Replacements in an antibody Fv against a Nitrospina 8-oxo-dGTP diphosphatase

The target was 8-oxo-dGTP diphosphatase from Nitrospina. Its site was a largely acidic surface of helices and loops, interspersed with arginines and a histidine. All structures and effects on binding described here were computed, not observed in experiments.

Target sequence: MTDFSQNESLPVFVGAIVSDPDGRILCQLRDNKPGIQYPGYWTCSPGGHVEPGEPLTDAILRELHEEFEIEVDALQPLTTLRYTAADPEPPGVYNAFTAHLRTPVSEVRCNEGQKVDFFRPDAIRKLNVHPISLRFLDLFLTGKTEALS

Starting Fv: VH: DVQLQESGPSLVKPSQTLSLTCSVTGDYITNLIWSWIRKFPGNRLEYMGYVLTARHIYYNPSLKSRISITRDTSKNQYYLDLNSVTTEDTATYYCANWRLEYWGQGTLVTVSA VL: DIVLTQSPATLSVTPGNSVSLSCRASQSVNTYLHWYQQKSHESPRLLIKAASTRVSGIPSRFSGSGSGTDFTLSINSVETEDFGMYFCQQSESKNKTFGGGTKLEIK

The predicted pose of the binder on its target:
């Protein structure tokens, strides 16, 4: 149980933009319940908290397996965003990856959240997307990440 | 076309460690999640566990104190070690992917004095 | 563990007739129930995934149905190559489990 109010160490997160063979993006509709950040919003970079001592690539593969029971290939770092208590977004270090879905679309499970769906990038613009996920998606689509890794 | 092949001893003495290798061709071992399954005399199948990464491994609770599943990405192989075997561990051992779509041919391991 | 109970243990059939094999789960597995065939000296062969989805290359005489706790594999007009063992397997839990099998044999 980590106390984030002290701001002496930031929580570390991973997320992935996962593309299917048709170029659609895996998105998850977050639970619509009290006490979570951005309830009922979509995330198109699903993932979770990195465990102590856990390598980032292991963490994202674990989260994708736990949440969706999927396998991916072409896992690549995209970018890292750092937010502090001075920012409007929740404090943390958010590590984004890109990957390609290996699992048939029809076999993707929804073990967390309300549902899973695949959207073309232009359709995502019409959704209420978690702001950090939207930031990662924008960077992915514009190609501005080539200088960061 | 993913192919799997089990290798290892066909005879192991009680109290020893049973060690098997699965060699994977047609894909990189890092692209899929890999399992071990065994079939006892009398046609009972038992799922033994899977390896996702070096840190994220699942073991069947009935085997947890005796089992180790590891992989070597440089050899494109993954392994089963089962410690302290008894004659009740006599079975045909299969490697397979996590979705149990691709199976090796199986290898019979007999545990006897 | 989720226990899968297959019945009957042995099913004798004359080729050309149709059969149904039953798999009952001790708790709901939703649709995460799969069917395998295993002939003598062969590894298991996946026939049906997710209760009702036939795997590519599996003859259309095989079909699956059910959800929750009760599942059926149907074989219309059994052929001589169909004799062997049939297993159900659930993937609802991390600890995947198999049924005890149904032996399909010639009458």
């Amino acid at each position: 149980m980590t106390d984030f109010s002290q701001n002496e160490s930031l929580p570390v997160f991973v997320g992935a933009i996962v593309s299917d063979p048709d170029g659609r993006i895996l998105c998850q509709l977050r639970d619509n319940k009290p006490g979570i950040q951005y309830p009922g919003y979509w995330t198109c970079s699903p993932g979770g908290h990195v465990e102590p001592g856990e390598p980032l690539t292991d963490a994202i593969l674990r989260e994708l397996h736990e949440e969706f029971e999927i396998e991916v290939d072409a896992l690549q770092p995209l970018t890292t965003l750092r937010y502090t208590a001075a920012d409007p977004e929740p404090p943390g270090v958010y590590n984004a990856f890109t990957a390609h879905l290996r699992t048939p679309v029809s076999e993707v499970r929804c073990n967390e959240g309300q549902k899973v769906d695949f959207f073309r990038p232009d359709a995502i613009r019409k959704l209420n997307v978690h702001p950090i996920s939207l930031r990662f998606l924008d960077l992915f689509l514009t190609g501005k990440t080539e200088a960061l890794s | 076309d993913v192919q799997l092949q089990e290798s290892g001893p066909s005879l192991v003495k009680p109290s020893q460690t049973l060690s098997l290798t699965c060699s994977v061709t047609g894909d990189y071992i890092t692209n899929l999640i890999w399992s071990w399954i065994r079939k006892f005399p009398g046609n009972r199948l038992e799922y033994m566990g899977y390896v996702l990464t070096a840190r994220h491994i699942y073991y069947n609770p009935s085997l947890k104190s005796r089992i180790s599943i590891t992989r070597d990405t440089s050899k494109n192989q993954y392994y089963l070690d089962l410690n302290s075997v008894t004659t009740e561990d006599t079975a045909t051992y299969y490697c397979a992917n996590w979705r149990l779509e691709y199976w090796g041919q199986g290898t019979l391991v007999t545990v006897s004095a | 563990d989720i226990v899968l109970t297959q019945s009957p243990a042995t099913l004798s059939v004359t080729p050309g007739n149709s059969v149904s094999l039953s798999c009952r789960a001790s708790q709901s597995v939703n649709t995460y129930l799969h069917w395998y065939q295993q002939k003598s000296h062969e590894s298991p062969r996946l026939l049906i995934k997710a209760a009702s989805t036939r795997v590519s290359g599996i003859p259309s005489r095989f079909s699956g149905s059910g959800s929750g706790t009760d599942f059926t594999l149907s074989i219309n007009s059994v052929e001589t190559e169909d004799f062997g063992m049939y297993f159900c397997q659930q993937s609802e839990s991390k600890n995947k489990t198999f049924g005890g099998g149904t032996k399909l044999e010639i009458k």

Binder residues carry H: or L: for the heavy or light chain, target residues have no prefix, and numbering runs sequentially along each chain. In the starting model, CDR-H1 lay against His65, Glu71 and Arg102, while CDR-H2 followed the stretch from Pro52 to His65. CDR-H3 reached Glu69 and Glu107, and the light chain met Glu107 and Arg109. Each variant was made from, and compared with, the best design so far, called the incumbent.

Variant 1, L:E92P, scored far below the starting design. L:Glu92 in CDR-L3 had formed a salt bridge with Arg109, and with proline there the Fv could not be placed reliably. Proline removes the charge but also restricts the backbone, so a distorted loop may have been the greater cost.

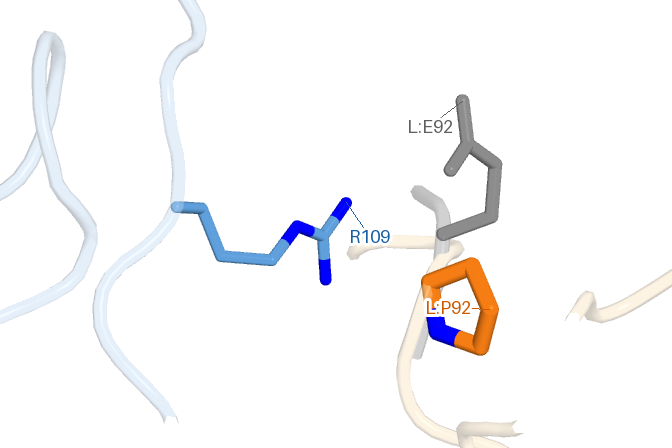
L:E92P beside Arg109, with the old side chain gray, the new one orange and the target residue blue. The close-ups each come from a single predicted structure, whose polar contacts are dashed; a bond that most other predictions lack is treated as absent in the text.

With H:L32N, variant 2, predicted binding was greatly reduced. H:Leu32 had rested against Glu71 and Arg102, whereas the variant gave no dependable pose. Both target side chains have hydrocarbon stems beneath their charged tips, which probably suited leucine better than a small polar amide.

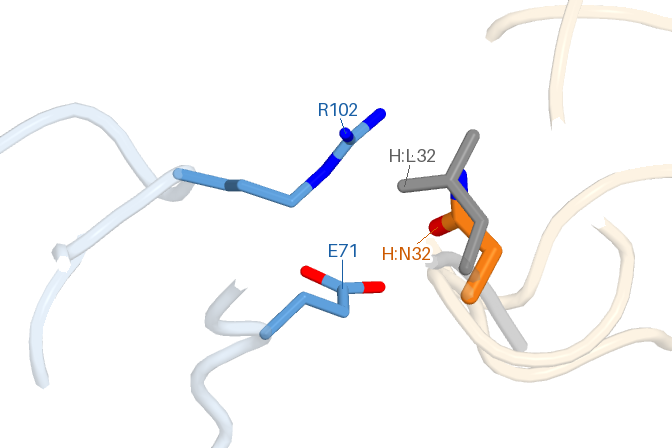
H:L32N with target residues Glu71 and Arg102.

Variant 3, H:D27K + H:I33Y + H:Y50N, was computed to be strongly unfavorable. It reversed the charge that had paired H:Asp27 with Arg102, put a bulky ring where H:Ile33 had fitted against His65 and Glu71, and removed the H:Tyr50 side chain that had hydrogen-bonded to His65. The resulting pose was uncertain, and any of the three could have been responsible.

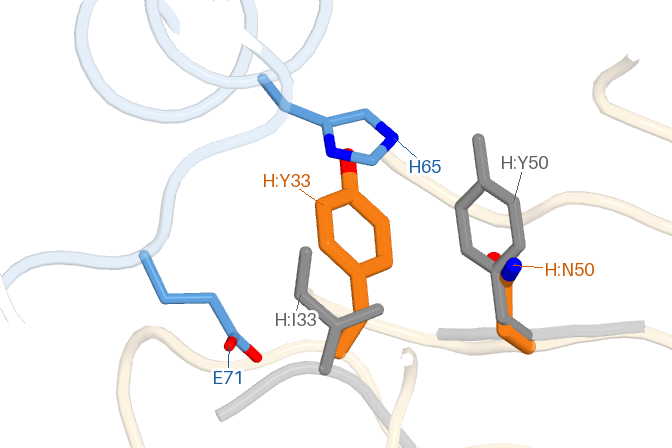
H:I33Y + H:Y50N near His65 and Glu71, laid onto the earlier design's pose.

For variant 4, H:L32S + H:R99L + L:K49Q, computed binding went down sharply. H:Arg99 and L:Lys49 had both formed salt bridges with Glu107, and the arginine had also hydrogen-bonded to the Glu69 backbone. No reliable complex emerged, plausibly because these positive charges and the nonpolar bulk of H:Leu32 were lost together.

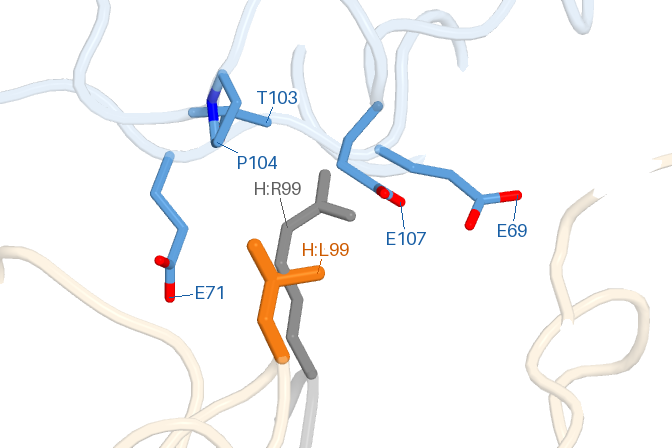
H:R99L among Glu69, Glu71, Thr103, Pro104 and Glu107.

Variant 5, H:R55A + H:H56W + L:E92W, scored far below the incumbent, which was still the starting design. H:Arg55 had hydrogen-bonded to the backbone of Pro52 and Gly53, which an alanine side chain cannot do. Large tryptophans replaced H:His56, a partner of Glu54 and Arg62, and the acid paired with Arg109. The model did not settle on a pose, and the effects could not be separated.

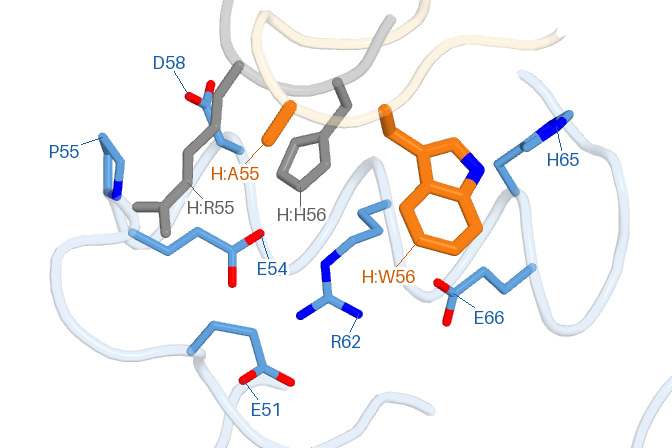
H:R55A + H:H56W with nearby target residues, including Glu54, Asp58, Arg62 and His65.

In variant 6, H:D27N + H:I29T + L:S91D + L:E92D, predicted binding was improved. L:Asp91 kept the serine's backbone hydrogen bond to Arg109 and added a salt bridge, while the shorter L:Asp92 only grazed that arginine. In effect, the charge pairing moved one position along the loop. H:Asn27 exchanged a salt bridge with Arg102 for a backbone hydrogen bond, and H:Thr29 brushed Val72, Asp73 and Arg102, where isoleucine had made no lasting contact.

Elsewhere, H:Asn31 reached Leu61 and H:His56 took over from H:Tyr50 in hydrogen-bonding to His65, although H:Trp98 lost touch with Glu69. Holding Arg109 by both backbone and charge may have helped, but no replacement was tested alone. All four were carried forward.

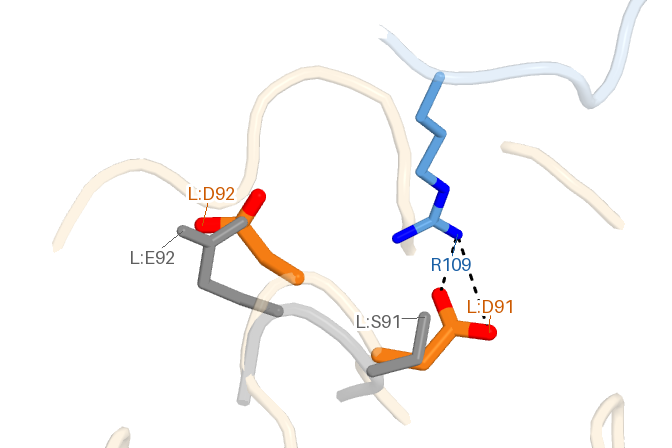
L:S91D + L:E92D beside Arg109.

Variant 7, H:T29V + H:Y58D + L:D91S + L:D92H, was computed to be highly unfavorable, and its placement was unreliable. H:Thr29 had touched the target only lightly and H:Tyr58 had made no consistent contact. Suspicion therefore fell on CDR-L3, which lost both acids beside Arg109, including the one forming the salt bridge.

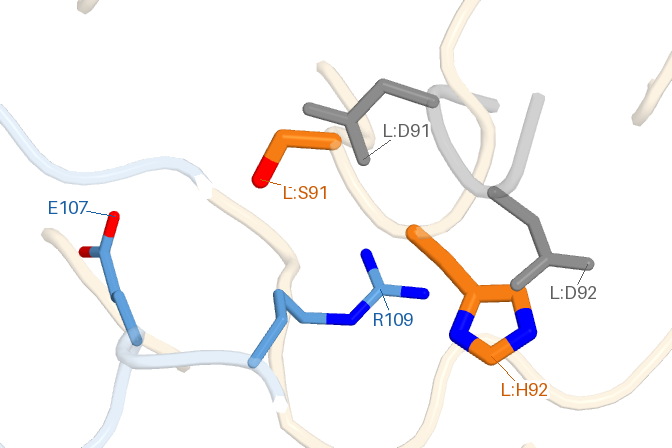
L:D91S + L:D92H with Glu107 and Arg109.

Variant 8 combined H:Y50K + H:R55Y + H:E101D + L:D92L, and computed binding went down steeply. H:Tyr55 lay along Gly53, Glu54 and Pro55 and hydrogen-bonded to the Gly53 backbone, but lacked the salt bridge that arginine had made with Glu51 in the incumbent. H:Lys50 replaced ring packing against His65 with a hydrogen bond, while H:His56 lost its own bond to that residue. Some packing against Leu61 and Arg102 also disappeared, and L:Leu92 remained marginal. Neither the withdrawal of H:Asp101 from the like-charged Glu107 nor new contacts from H:Trp98 appeared to compensate.

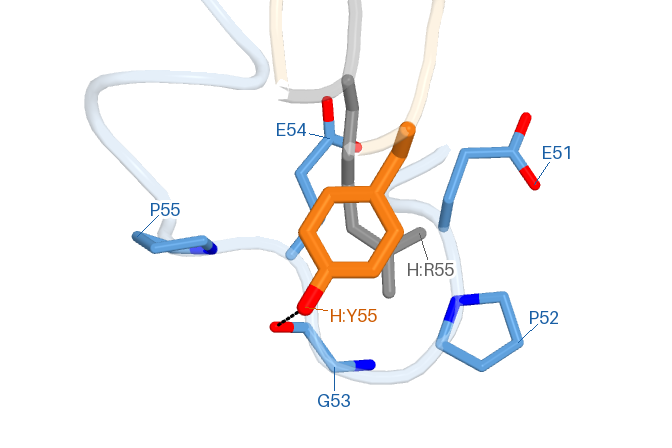
H:R55Y against the target stretch from Glu51 to Pro55.

Variant 9, H:L32M, scored above the incumbent and replaced it. Methionine lay against Glu71 and Arg102 just as leucine had. Meanwhile, H:Arg99 lost its hydrogen bond to the Glu69 backbone and L:Lys49 its packing against Glu107, so the contacts did not explain the gain. A flexible, unbranched nonpolar chain may simply have fitted the two stems better.

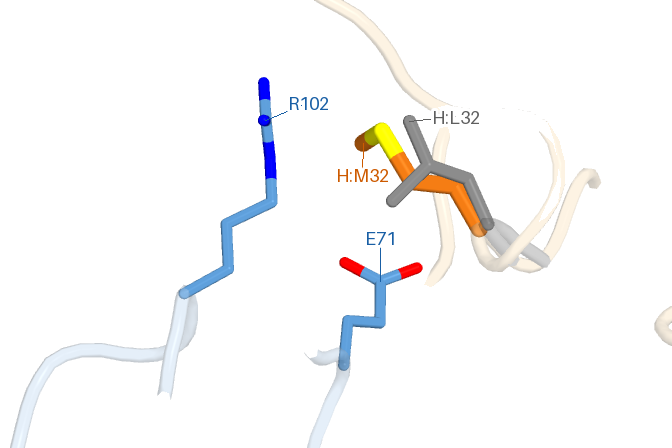
H:L32M with Glu71 and Arg102.

With H:N31V, variant 10, predicted binding was much reduced. Valine still touched Leu61, but could not supply the hydrogen bond that asparagine had made to the Val72 backbone. The neighboring H:Met32 also lost contact with Arg102, suggesting that the amide had helped hold this part of CDR-H1 in position.

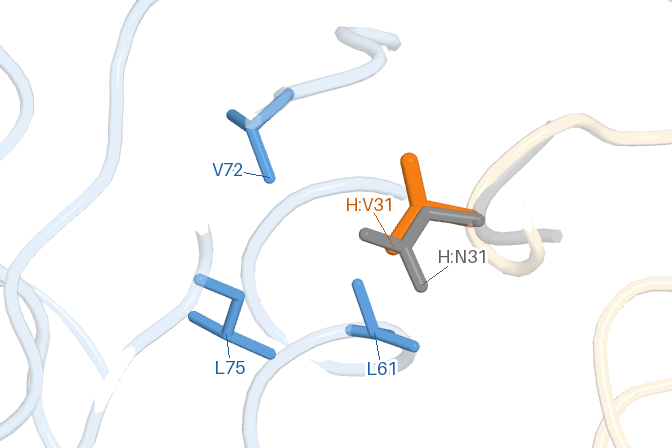
H:N31V near Leu61, Val72 and Leu75.

Variant 11, H:R99E, was computed to be very unfavorable. In the incumbent, H:Arg99 had formed a salt bridge with Glu69 and a hydrogen bond to the Glu107 backbone, despite lying near Arg109. Glutamate made neither and sat close to Glu71 and Glu107, so attraction had probably turned into repulsion.

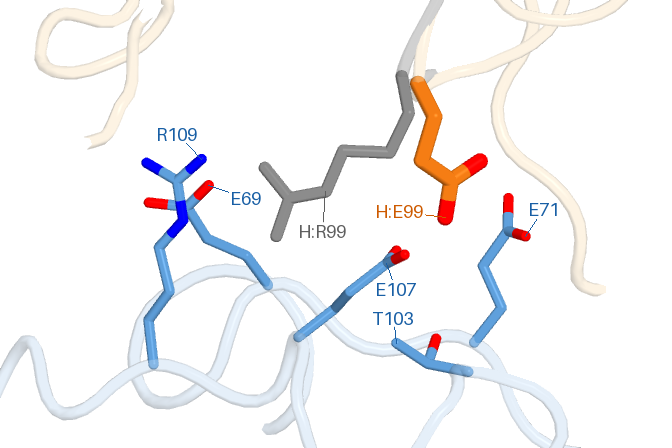
H:R99E among Glu69, Glu71, Thr103, Glu107 and Arg109.

For variant 12, H:T53L + H:R55G + L:D91Y, computed binding went down by a wide margin, and no trustworthy pose was found. Leucine added bulk where H:Thr53 had met Asp58, glycine removed the side chain that had bonded to Pro52 and Gly53, and tyrosine removed the charge paired with Arg109. Each was a plausible contributor.

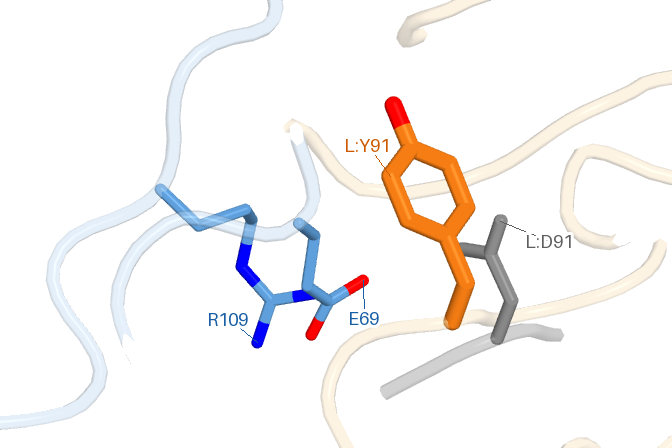
L:D91Y with Glu69 and Arg109.

Variant 13, H:N27D + H:M32L + L:D91S, scored far below the incumbent. All three restored starting residues. H:Asp27 lost the backbone hydrogen bond to Arg102, and H:Leu32 only skimmed Glu71. L:Ser91 kept its backbone bond to Arg109, while the salt bridge passed to L:Asp92 and H:Arg99 lost its pairing with Glu69. A bridge from the neighboring position was apparently not enough to offset these combined losses.

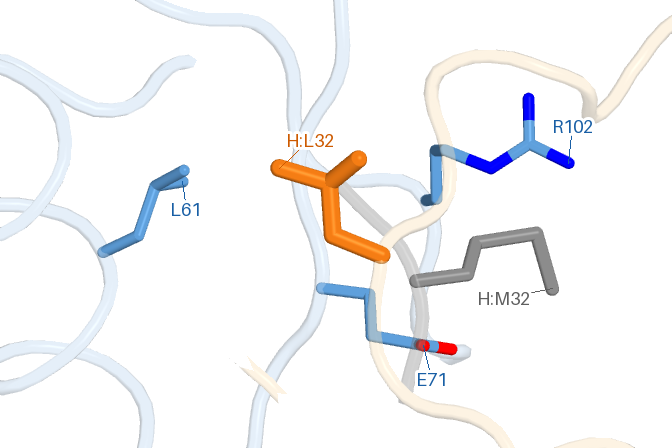
H:M32L near Leu61, Glu71 and Arg102.

Variant 14, H:Y50W + H:Y58D + L:V55L, was computed to be favorable and became the incumbent. H:Trp50 lay against His65 as tyrosine had, offering a broader aromatic face. The other two positions made no persistent target contact before or after. L:Lys94 newly reached His65 and Glu69, H:Ile33 gained packing against Glu71, and H:Glu101 no longer sat close to Glu107. The larger ring was a plausible source of the gain, though indirect effects of the other replacements could not be excluded.

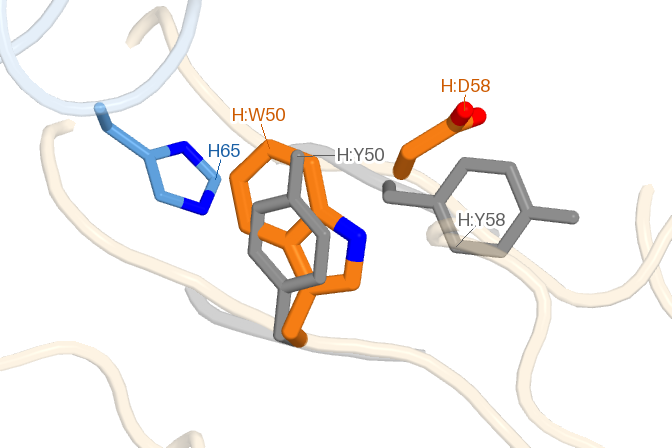
H:Y50W + H:Y58D, shown with His65.

Variant 15 applied H:R99E to the new incumbent, and predicted binding was again greatly reduced. The arginine had still been engaging Glu69 and the Glu107 backbone, and this time the glutamate variant could not be positioned with confidence. The same result in two backgrounds supported the inference that this patch disfavored an acid.

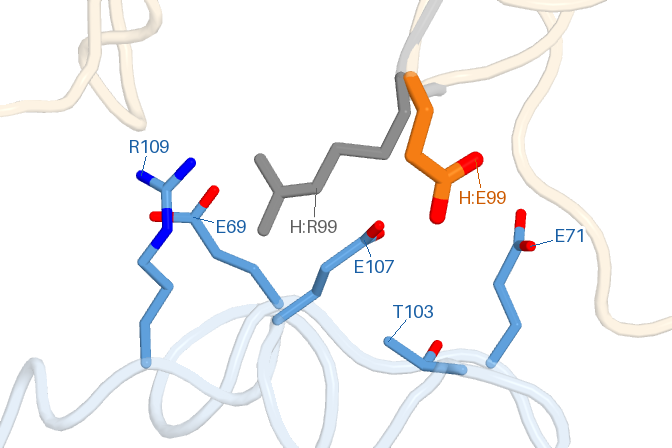
H:R99E laid onto the earlier design's pose, near Glu69, Glu71, Glu107 and Arg109.

With variant 16, H:N27G + H:I33L + L:D91T, computed binding went down sharply. H:Leu33 preserved the packing against His65 and Glu71 and the backbone hydrogen bond to Glu71. However, H:Gly27 let go of Arg102, and L:Thr91 scarcely reached Arg109, losing both the hydrogen bond and the salt bridge. H:Arg99 also lost its bridge to Glu69, and L:Lys94 its contact with His65. This pointed to the glycine and threonine more than the leucine, without isolating either.

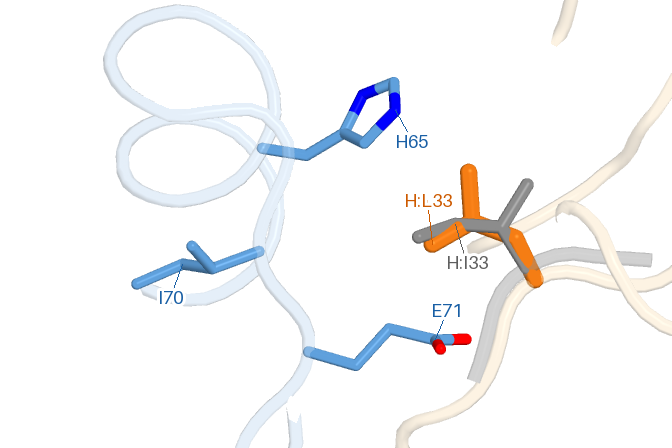
H:I33L beside His65, Ile70 and Glu71.

The best design overall was variant 14, which scored far above the start and had a confidently predicted interface. It carried H:D27N + H:I29T + H:L32M + H:Y50W + H:Y58D + L:V55L + L:S91D + L:E92D.

Final Fv: VH: DVQLQESGPSLVKPSQTLSLTCSVTGNYTTNMIWSWIRKFPGNRLEYMGWVLTARHIDYNPSLKSRISITRDTSKNQYYLDLNSVTTEDTATYYCANWRLEYWGQGTLVTVSA VL: DIVLTQSPATLSVTPGNSVSLSCRASQSVNTYLHWYQQKSHESPRLLIKAASTRLSGIPSRFSGSGSGTDFTLSINSVETEDFGMYFCQQDDSKNKTFGGGTKLEIK

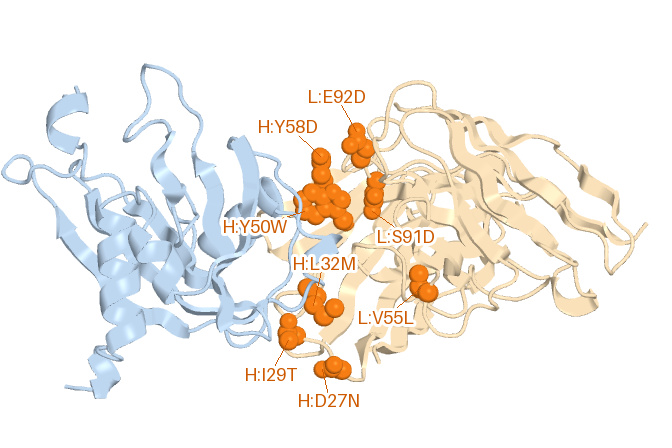
The final complex, with the target pale blue, the binder pale orange and side chains that differ from the start as orange spheres.

The clearest preferences came from single replacements. The predictions favored a hydrogen-bonding amide at H:Asn31 for the Val72 backbone, a flexible nonpolar chain at H:Met32 against Glu71 and Arg102, and a positive charge at H:Arg99 between Glu69 and Glu107.

On the weaker evidence of combined replacements, they favored an acid at L:Asp91 facing Arg109 and a broad aromatic ring at H:Trp50 against His65, with H:Ile33 and H:His56 packed around the same histidine. They also favored keeping H:Asn27 beside Arg102, the long hydrogen-bond donor H:Arg55 at Pro52 and Gly53, and the positive L:Lys49 at Glu107. They argued against a small polar residue in place of H:Met32, valine in place of H:Asn31, an acid in place of H:Arg99, proline in place of L:Asp92, and combinations that left Arg109 without an acidic partner.